Changing a minibinder against a RICIN domain-containing protein

The target is a RICIN domain-containing protein from Actinomycetes.

Target sequence: MLDFKPVAGRSNTYTVVNQHSGKCLDISGASTADDAAVIQYTCNGATNQMFTLNPVTALGNSKDYQLVAVHSGKCVDVSQISTAPGAKIHQWTCDPASALNDKRNQIWRLQGMR

Starting minibinder: LNLDEASKRGGIVLYQRDVEPGSDTVDYPFAYVTKGGMEAVAMPIPLSELASPNASEDEQDRRAARLFLRRMANDPDVDNKLLQ

Folding the sequences together gives this model.
């Protein structure tokens, strides 16, 4: 499971910790380019491990967000999801709000389990 | 600026629920972490497993997330289950 830990001094911004490994979600190589992989990496407090939750209301659900990587200003994005496992998650230029009704590969619904 | 307690400790659900007219399944997108990076899958779930016919979307999403986490507990490639 993933823990969203608030970053002091930054509004609506979190480090995202894998409870299982203790590692942080990380934009590989701190790249600012499209297609940089989202990985797990030792938590280091750098901005490529910080994500701002941008609320999305297009689907009428209060738990929907874009996850915006602080270092690049780009969104966490799913490439070609299917019923087969292994669709890669990368950063990508954020879709504008007008596109979010039709494009959902950058919309993240945060579902708690407690 | 608090996420509710449920959202802070849950798995991530990508909202691309795809319910075809006449279908009895829903493809629930989930993200998970592997040693090679973060990945996603659309897990097909029978509507009958999500709740009663009148269940809210939140109730269905919670049940779907529970089913996914159970599957992840048994998947050797998923790194977010190896450390309790």
């Amino acid at each position: 499971m993933l823990d969203f830990k608030p970053v002091a001094g930054r509004s609506n911004t979190y480090t995202v910790v894998n409870q299982h490994s203790g590692k942080c979600l990380d934009i590989s190589g701190a790249s600012t380019a499209d297609d940089a992989a989202v990985i797990q990496y030792t938590c280091n407090g750098a901005t490529n491990q910080m994500f701002t939750l941008n609320p999305v209301t297009a689907l009428g659900n209060s738990k929907d967000y874009q996850l915006v990587a602080v270092h690049s200003g780009k969104c966490v994005d799913v490439s070609q999801i299917s019923t087969a496992p292994g669709a890669k998650i990368h950063q990508w230029t954020c879709d504008p709000a007008s596109a979010l009704n039709d494009k959902r590969n950058q919309i993240w619904r945060l579902q708690g389990m407690r | 600026l608090n996420l509710d307690e449920a959202s802070k400790r849950g798995g991530i659900v990508l909202y691309q629920r795809d319910v075809e007219p006449g279908s009895d399944t829903v493809d629930y997108p989930f993200a998970y972490v592997t040693k090679g990076g973060m990945e996603a899958v659309a897990m097909p779930i029978p509507l009958s497993e999500l709740a009663s016919p009148n269940a809210s979307e939140d109730e269905q999403d919670r049940r779907a997330a529970r089913l996914f986490l159970r599957r992840m507990a048994n998947d050797p490639d998923v790194d977010n289950k190896l450390l309790q």

All structures and effects on binding described here are computed, not measured.

The first design changes the starting binder by A6V, G10A and V33N. As a result, predicted affinity decreases. The binder's Ala10 gains a backbone hydrogen bond with target Leu2, and its Asn33 bonds to target Gln40. However, position 6 loses its backbone bond with target Gly112, and binder Asp79 loses its own bond to Gln40, so the new bonds may merely replace old ones. The starting binder remains the parent sequence, on which the next design is built.

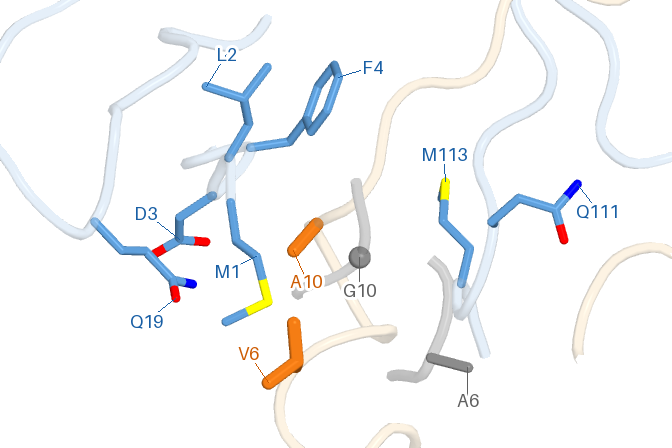
G10A and A6V are shown with target Met1, Leu2, Gln111 and Met113, with old side chains gray, new ones orange and target residues blue. Only one of the repeated predictions is pictured each time, with dashes for its possible hydrogen bonds; a bond that most other predictions lack is treated as absent in the text.

If the binder is changed by R62K, L69F and L83S, it is expected to bind about as strongly as before. Its Lys62 rests against target Gln111, which the arginine only grazes, while its Phe69 keeps contact with target Met113 but gives up Met1. Binder position 83 stays peripheral. These changes are not kept.

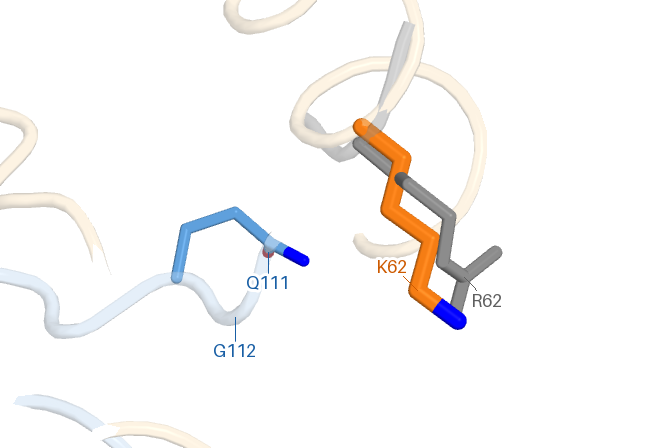
R62K is shown with target Gln111 and Gly112.

The design with L1H, A42E and P44A is predicted to have lower affinity. Glu42, in the binder's third strand, extends the alanine's packing from target Ile81 to Ser82 and Thr83. Binder positions 1 and 44 lose faint contacts, and binder Gly11 loses a backbone bond with target Gln111. No single change can be blamed, and the parent sequence stands.

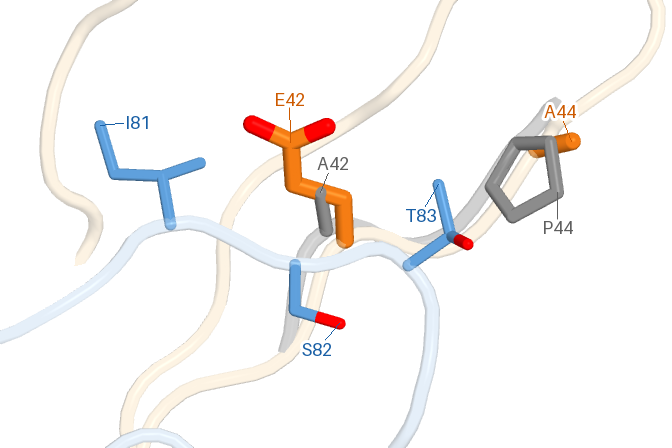
A42E and P44A are shown with target Ile81, Ser82 and Thr83.

The next design is built from the parent sequence with V13Y, N80T and L82E, and is modelled as the weaker binder. Tyr13, in the binder's first strand, preserves the backbone bond with target Arg109 and also reaches Gln111. Neither Thr80 nor Glu82 in the binder's tail holds on to the target. These contacts do not explain the decline, and the changes are dropped.

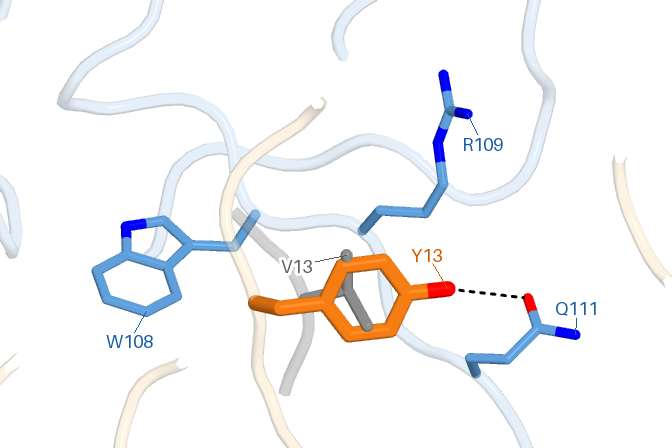
V13Y is shown with target Trp108, Arg109 and Gln111.

With R17N, A40F and N80Q, the binder is predicted to fall far short of the parent sequence, and no reliable bound structure emerges. In the parent, binder Arg17 and Asn80 only skim the target, whereas Ala40 nestles against target Val78, Ile81 and Ile89 and forms a backbone bond with Ala87. A phenyl ring may be too large for that space, although this design does not isolate it. All three changes are discarded.

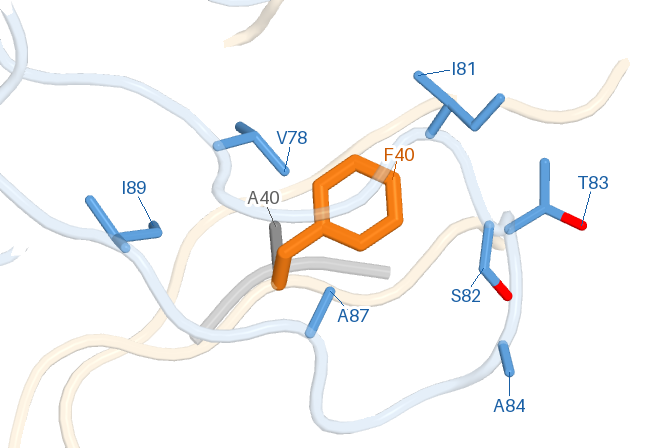
A40F is shown with target Val78, Ile81, Ala87 and Ile89.

With E39F, D61N and D79Q, computed affinity sinks far below that of the parent sequence, and again the binder cannot be placed with confidence. In the parent, binder Glu39 and Asp61 form salt bridges with target Lys88 and Arg109 respectively, and binder Asp79 hydrogen-bonds to target Gln40. Removing these acidic groups together plausibly costs too much polar pairing, so the parent stays.

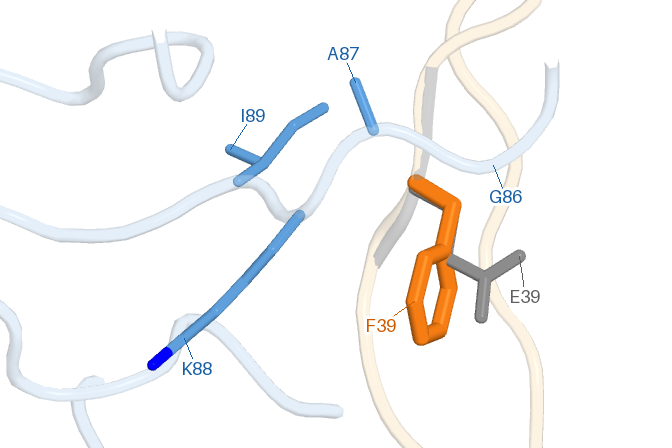
E39F is shown with target Gly86, Ala87, Lys88 and Ile89.

After the single change A31S, predicted affinity holds. In the binder's second strand, serine lies against target Trp108 as alanine does, suggesting that either small side chain fits. Elsewhere, a backbone bond to target Gly86 appears and one to Gln111 disappears. Alanine is retained.

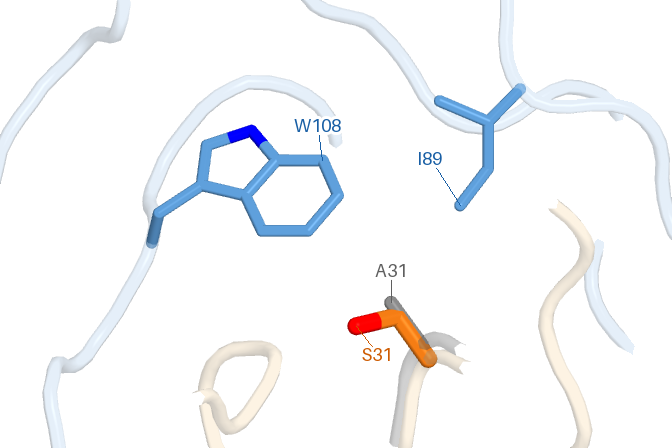
A31S is shown with target Ile89 and Trp108.

If the binder carries R66Y, it is expected to bind about as strongly as the parent sequence. Arg66, in the binder's second helix, leans on target Met113, whereas tyrosine finds no lasting partner. That contact therefore seems dispensable. The change is not adopted.

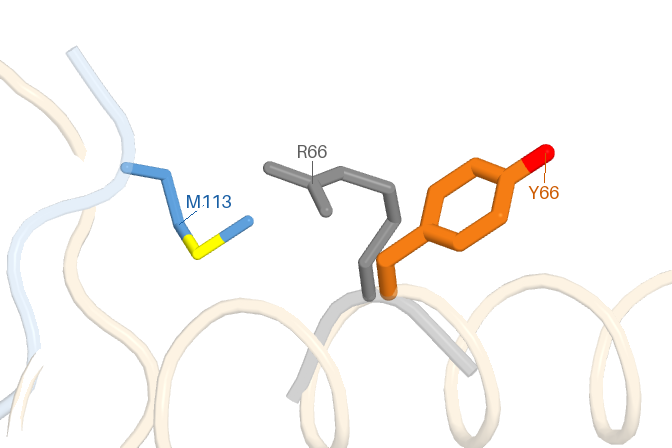
R66Y is shown with target Met113.

The change L82Y is predicted to preserve affinity. Neither leucine nor tyrosine at this position in the binder's tail makes a steady contact with the target, which fits the level outcome despite some rearranged contacts along the binder's first strand. Leucine stays.

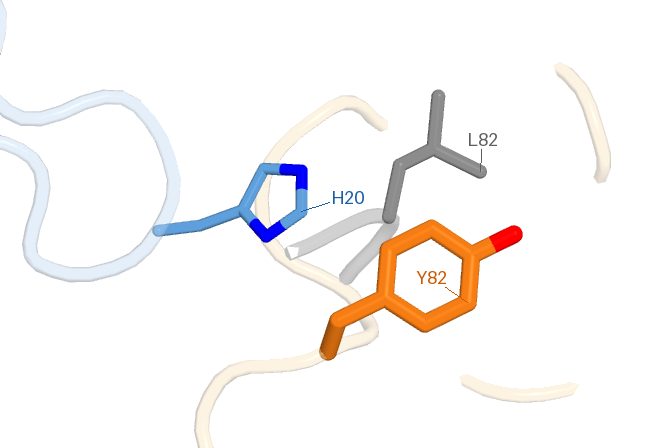
L82Y is shown with target His20, with the old binder laid onto the new pose.

Built from the parent sequence with R66E, the next design is modelled as the stronger binder. Glutamate only brushes target Met113, and the binder settles into a shifted position. In its first helix, Asp4 now meets target Pro6, while Ser7 contacts target Asp3 and hydrogen-bonds to the backbone of target Phe4. Binder Gly11 and Ile12 give up some earlier contacts.

Tyrosine at position 66 also removes the positive charge and the Met113 packing, yet brings no gain. The benefit therefore seems to come from glutamate itself, perhaps because its negative charge favors the shifted arrangement. R66E joins the parent sequence, and comparisons now start from this arrangement.

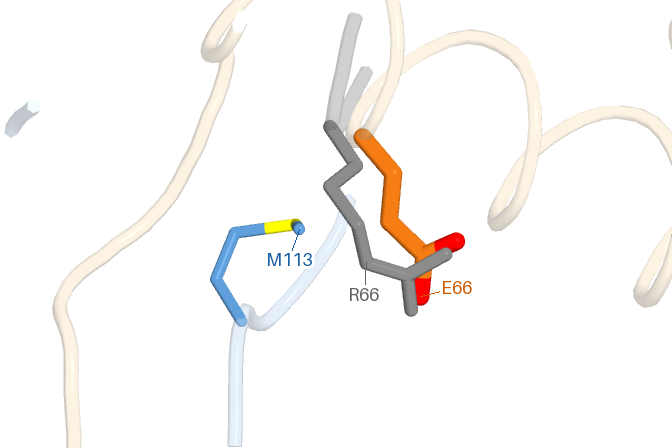
R66E is shown with target Met113.

With V33M, E57L and L83M, the binder is predicted to underperform the new parent sequence. Its Met33 reaches target Leu25 and Ile39 while leaving Asn18. Its Leu57 cannot make glutamate's salt bridge with target Arg109 or hydrogen bond with target Asn61, and position 83 loses a backbone bond to target His20. The polar losses may outweigh the added hydrophobic contact, and the changes are set aside.

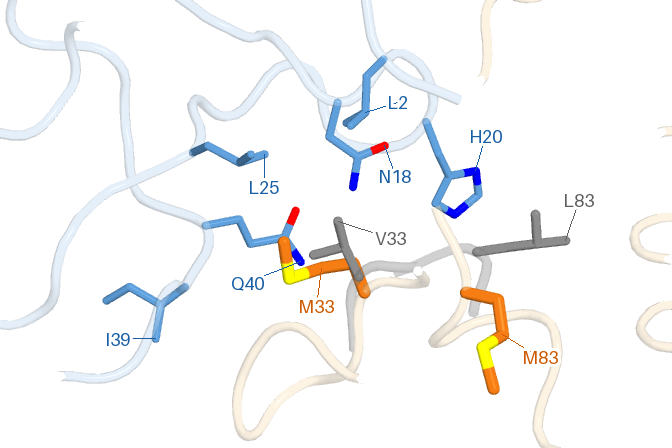
V33M and L83M are shown with target Asn18, His20, Leu25, Ile39 and Gln40.

The A42L design's affinity is expected to drop below that of the parent sequence. Binder Ala42 has no stable target contact in the current parent, while leucine lies against target Ile81, Ser82 and Thr83 and forms a backbone bond with Ser82. But the binder moves again, and its first helix loses contacts with target Phe4, Pro6 and Leu110. A closer local fit apparently comes at a cost elsewhere, so alanine stays.

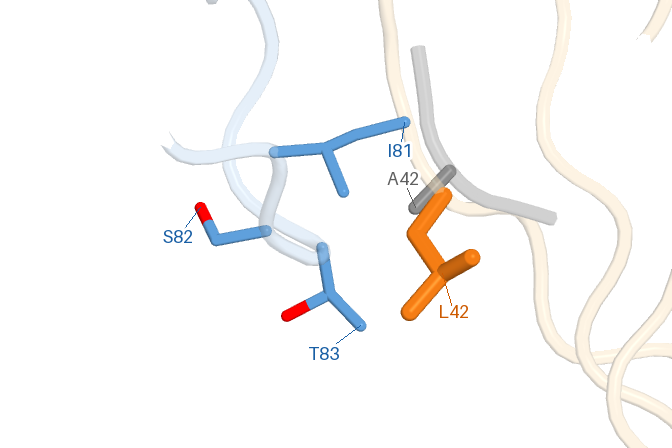
A42L is shown with target Ile81, Ser82 and Thr83.

As a result of P29R, E39R and V41I, predicted affinity increases. Where binder Glu39 simply rests against target Gly86, Arg39 hydrogen-bonds to that residue's backbone and contacts target Ala87. A long side chain that donates hydrogen bonds suits an exposed backbone carbonyl. Binder Arg29 and Ile41 make only glancing contacts, where their predecessors have no steady ones. Farther off, binder Asp18 gains a salt bridge with target Arg104. The credit cannot be divided among the three changes, and all enter the parent sequence alongside R66E.

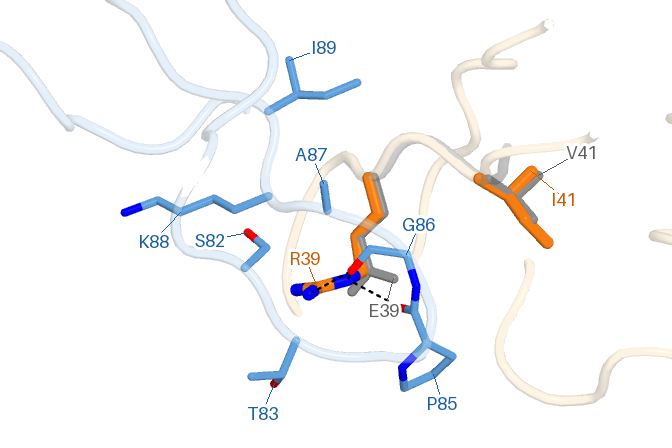
E39R and V41I are shown with target Pro85, Gly86, Ala87 and Lys88.

If this binder is changed by Y15H, it is expected to bind less strongly. Tyr15, in the binder's first strand, spreads across target Arg109, Leu110 and Gln111. Histidine keeps the backbone bond and packing with Arg109 but loses the other two residues, suggesting that its smaller ring covers too little of this strand. Tyrosine is retained.

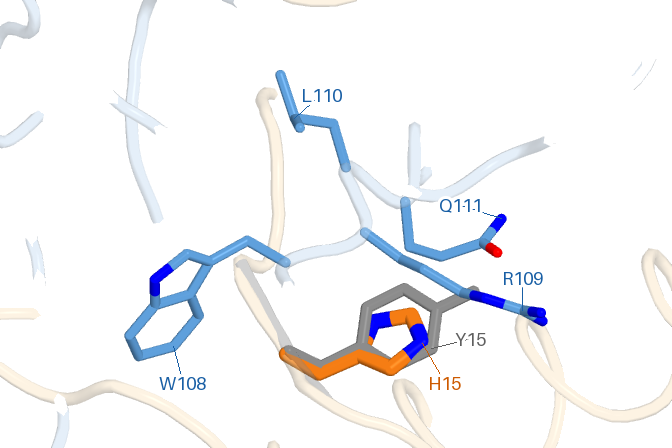
Y15H is shown with target Trp108, Arg109, Leu110 and Gln111.

The combination I41E, K81T and L82T is predicted to lower affinity. Binder position 41 loses its light touch on target Gly86, and position 81 stays at the edge of target His20. Binder Leu82, which in this parent lies against target Met1, loses that contact on becoming threonine. Reduced hydrophobic contact may contribute, though contacts also rearrange around the binder's first helix. The parent sequence is unchanged.

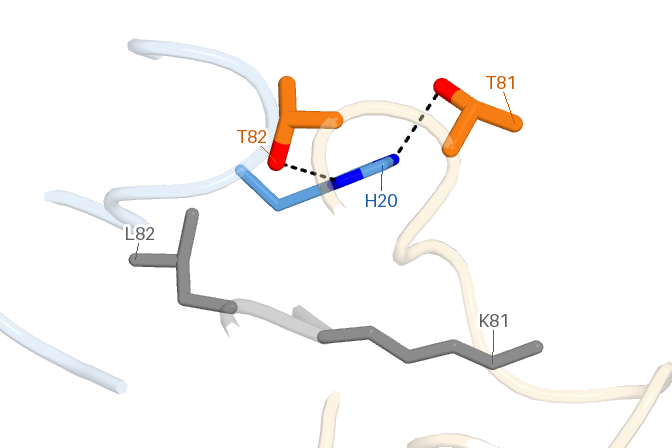
K81T and L82T are shown with target His20, with the old binder laid onto the new pose.

A design built from the parent sequence with Y15F, E57M and D79L is modelled as the weaker binder. Its Phe15 keeps the same target partners as tyrosine. Its Met57 still touches target Arg109 but cannot form the salt bridge, and its Leu79 loses hydrogen bonds with target Asn18 and Gln40. The missing acidic groups are the likelier cause, though neither is tested alone. These changes are not kept.

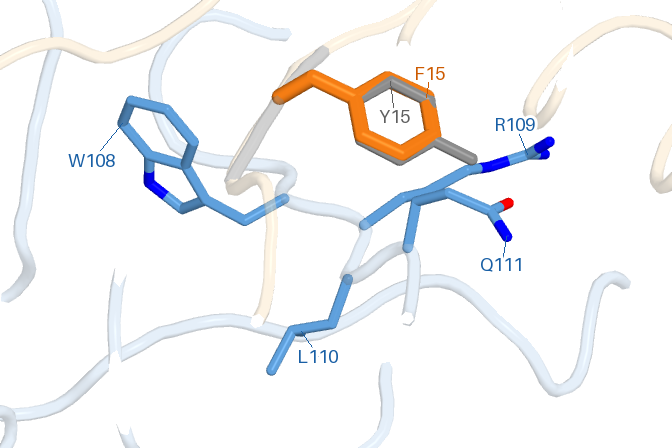
Y15F is shown with target Trp108, Arg109, Leu110 and Gln111.

The best design overall carries P29R, E39R, V41I and R66E. It is predicted to bind far better than the starting binder, and its interface is modelled with confidence.

Final sequence: LNLDEASKRGGIVLYQRDVEPGSDTVDYRFAYVTKGGMRAIAMPIPLSELASPNASEDEQDRRAAELFLRRMANDPDVDNKLLQ

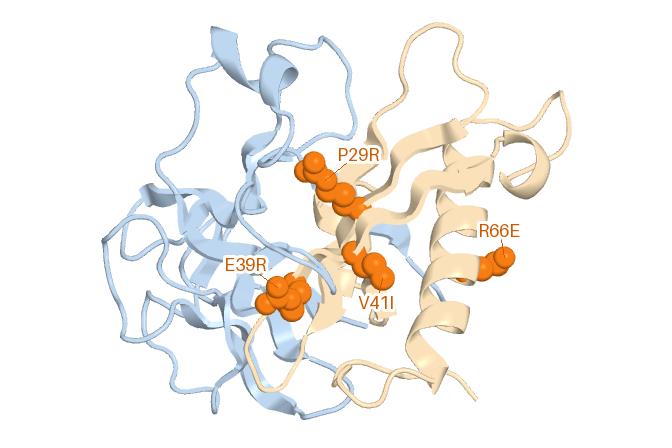
The whole final complex is shown with the target pale blue, the binder pale orange and the side chains that differ from the start as orange spheres.

For this target, the predictions favor a binder whose strands make backbone hydrogen bonds in two regions. Binder Gly11, Ile12, Val13 and Tyr15 pair with the surface formed by target Leu2, Arg109, Gln111 and Met113, and position 15 appears to prefer tyrosine's broad ring to histidine's. Binder Met38 and Ala40 pair with target Val38, Ala87 and Ile89 and add hydrophobic packing. Small side chains are the safer choice at binder positions 40 and 42, and either alanine or serine serves at 31. Binder Leu3 supplies further hydrophobic contact with target Tyr14, Leu53 and Tyr65.

Around this core, the predictions favor acidic binder residues facing the target's basic ones: Asp18 with target Arg104, Glu57 and Asp61 with target Arg109, and Asp58 with target Lys63. They also favor binder Asp79 as a partner for target Gln40, glutamate at binder position 66, and binder Arg29, Arg39 and Ile41 as a set. Designs that neutralize positions 57, 61 or 79 fare worse in the predictions, though always alongside other changes. Such replacements are best avoided, as is extra bulk that gains a local contact while pulling the binder away from contacts elsewhere.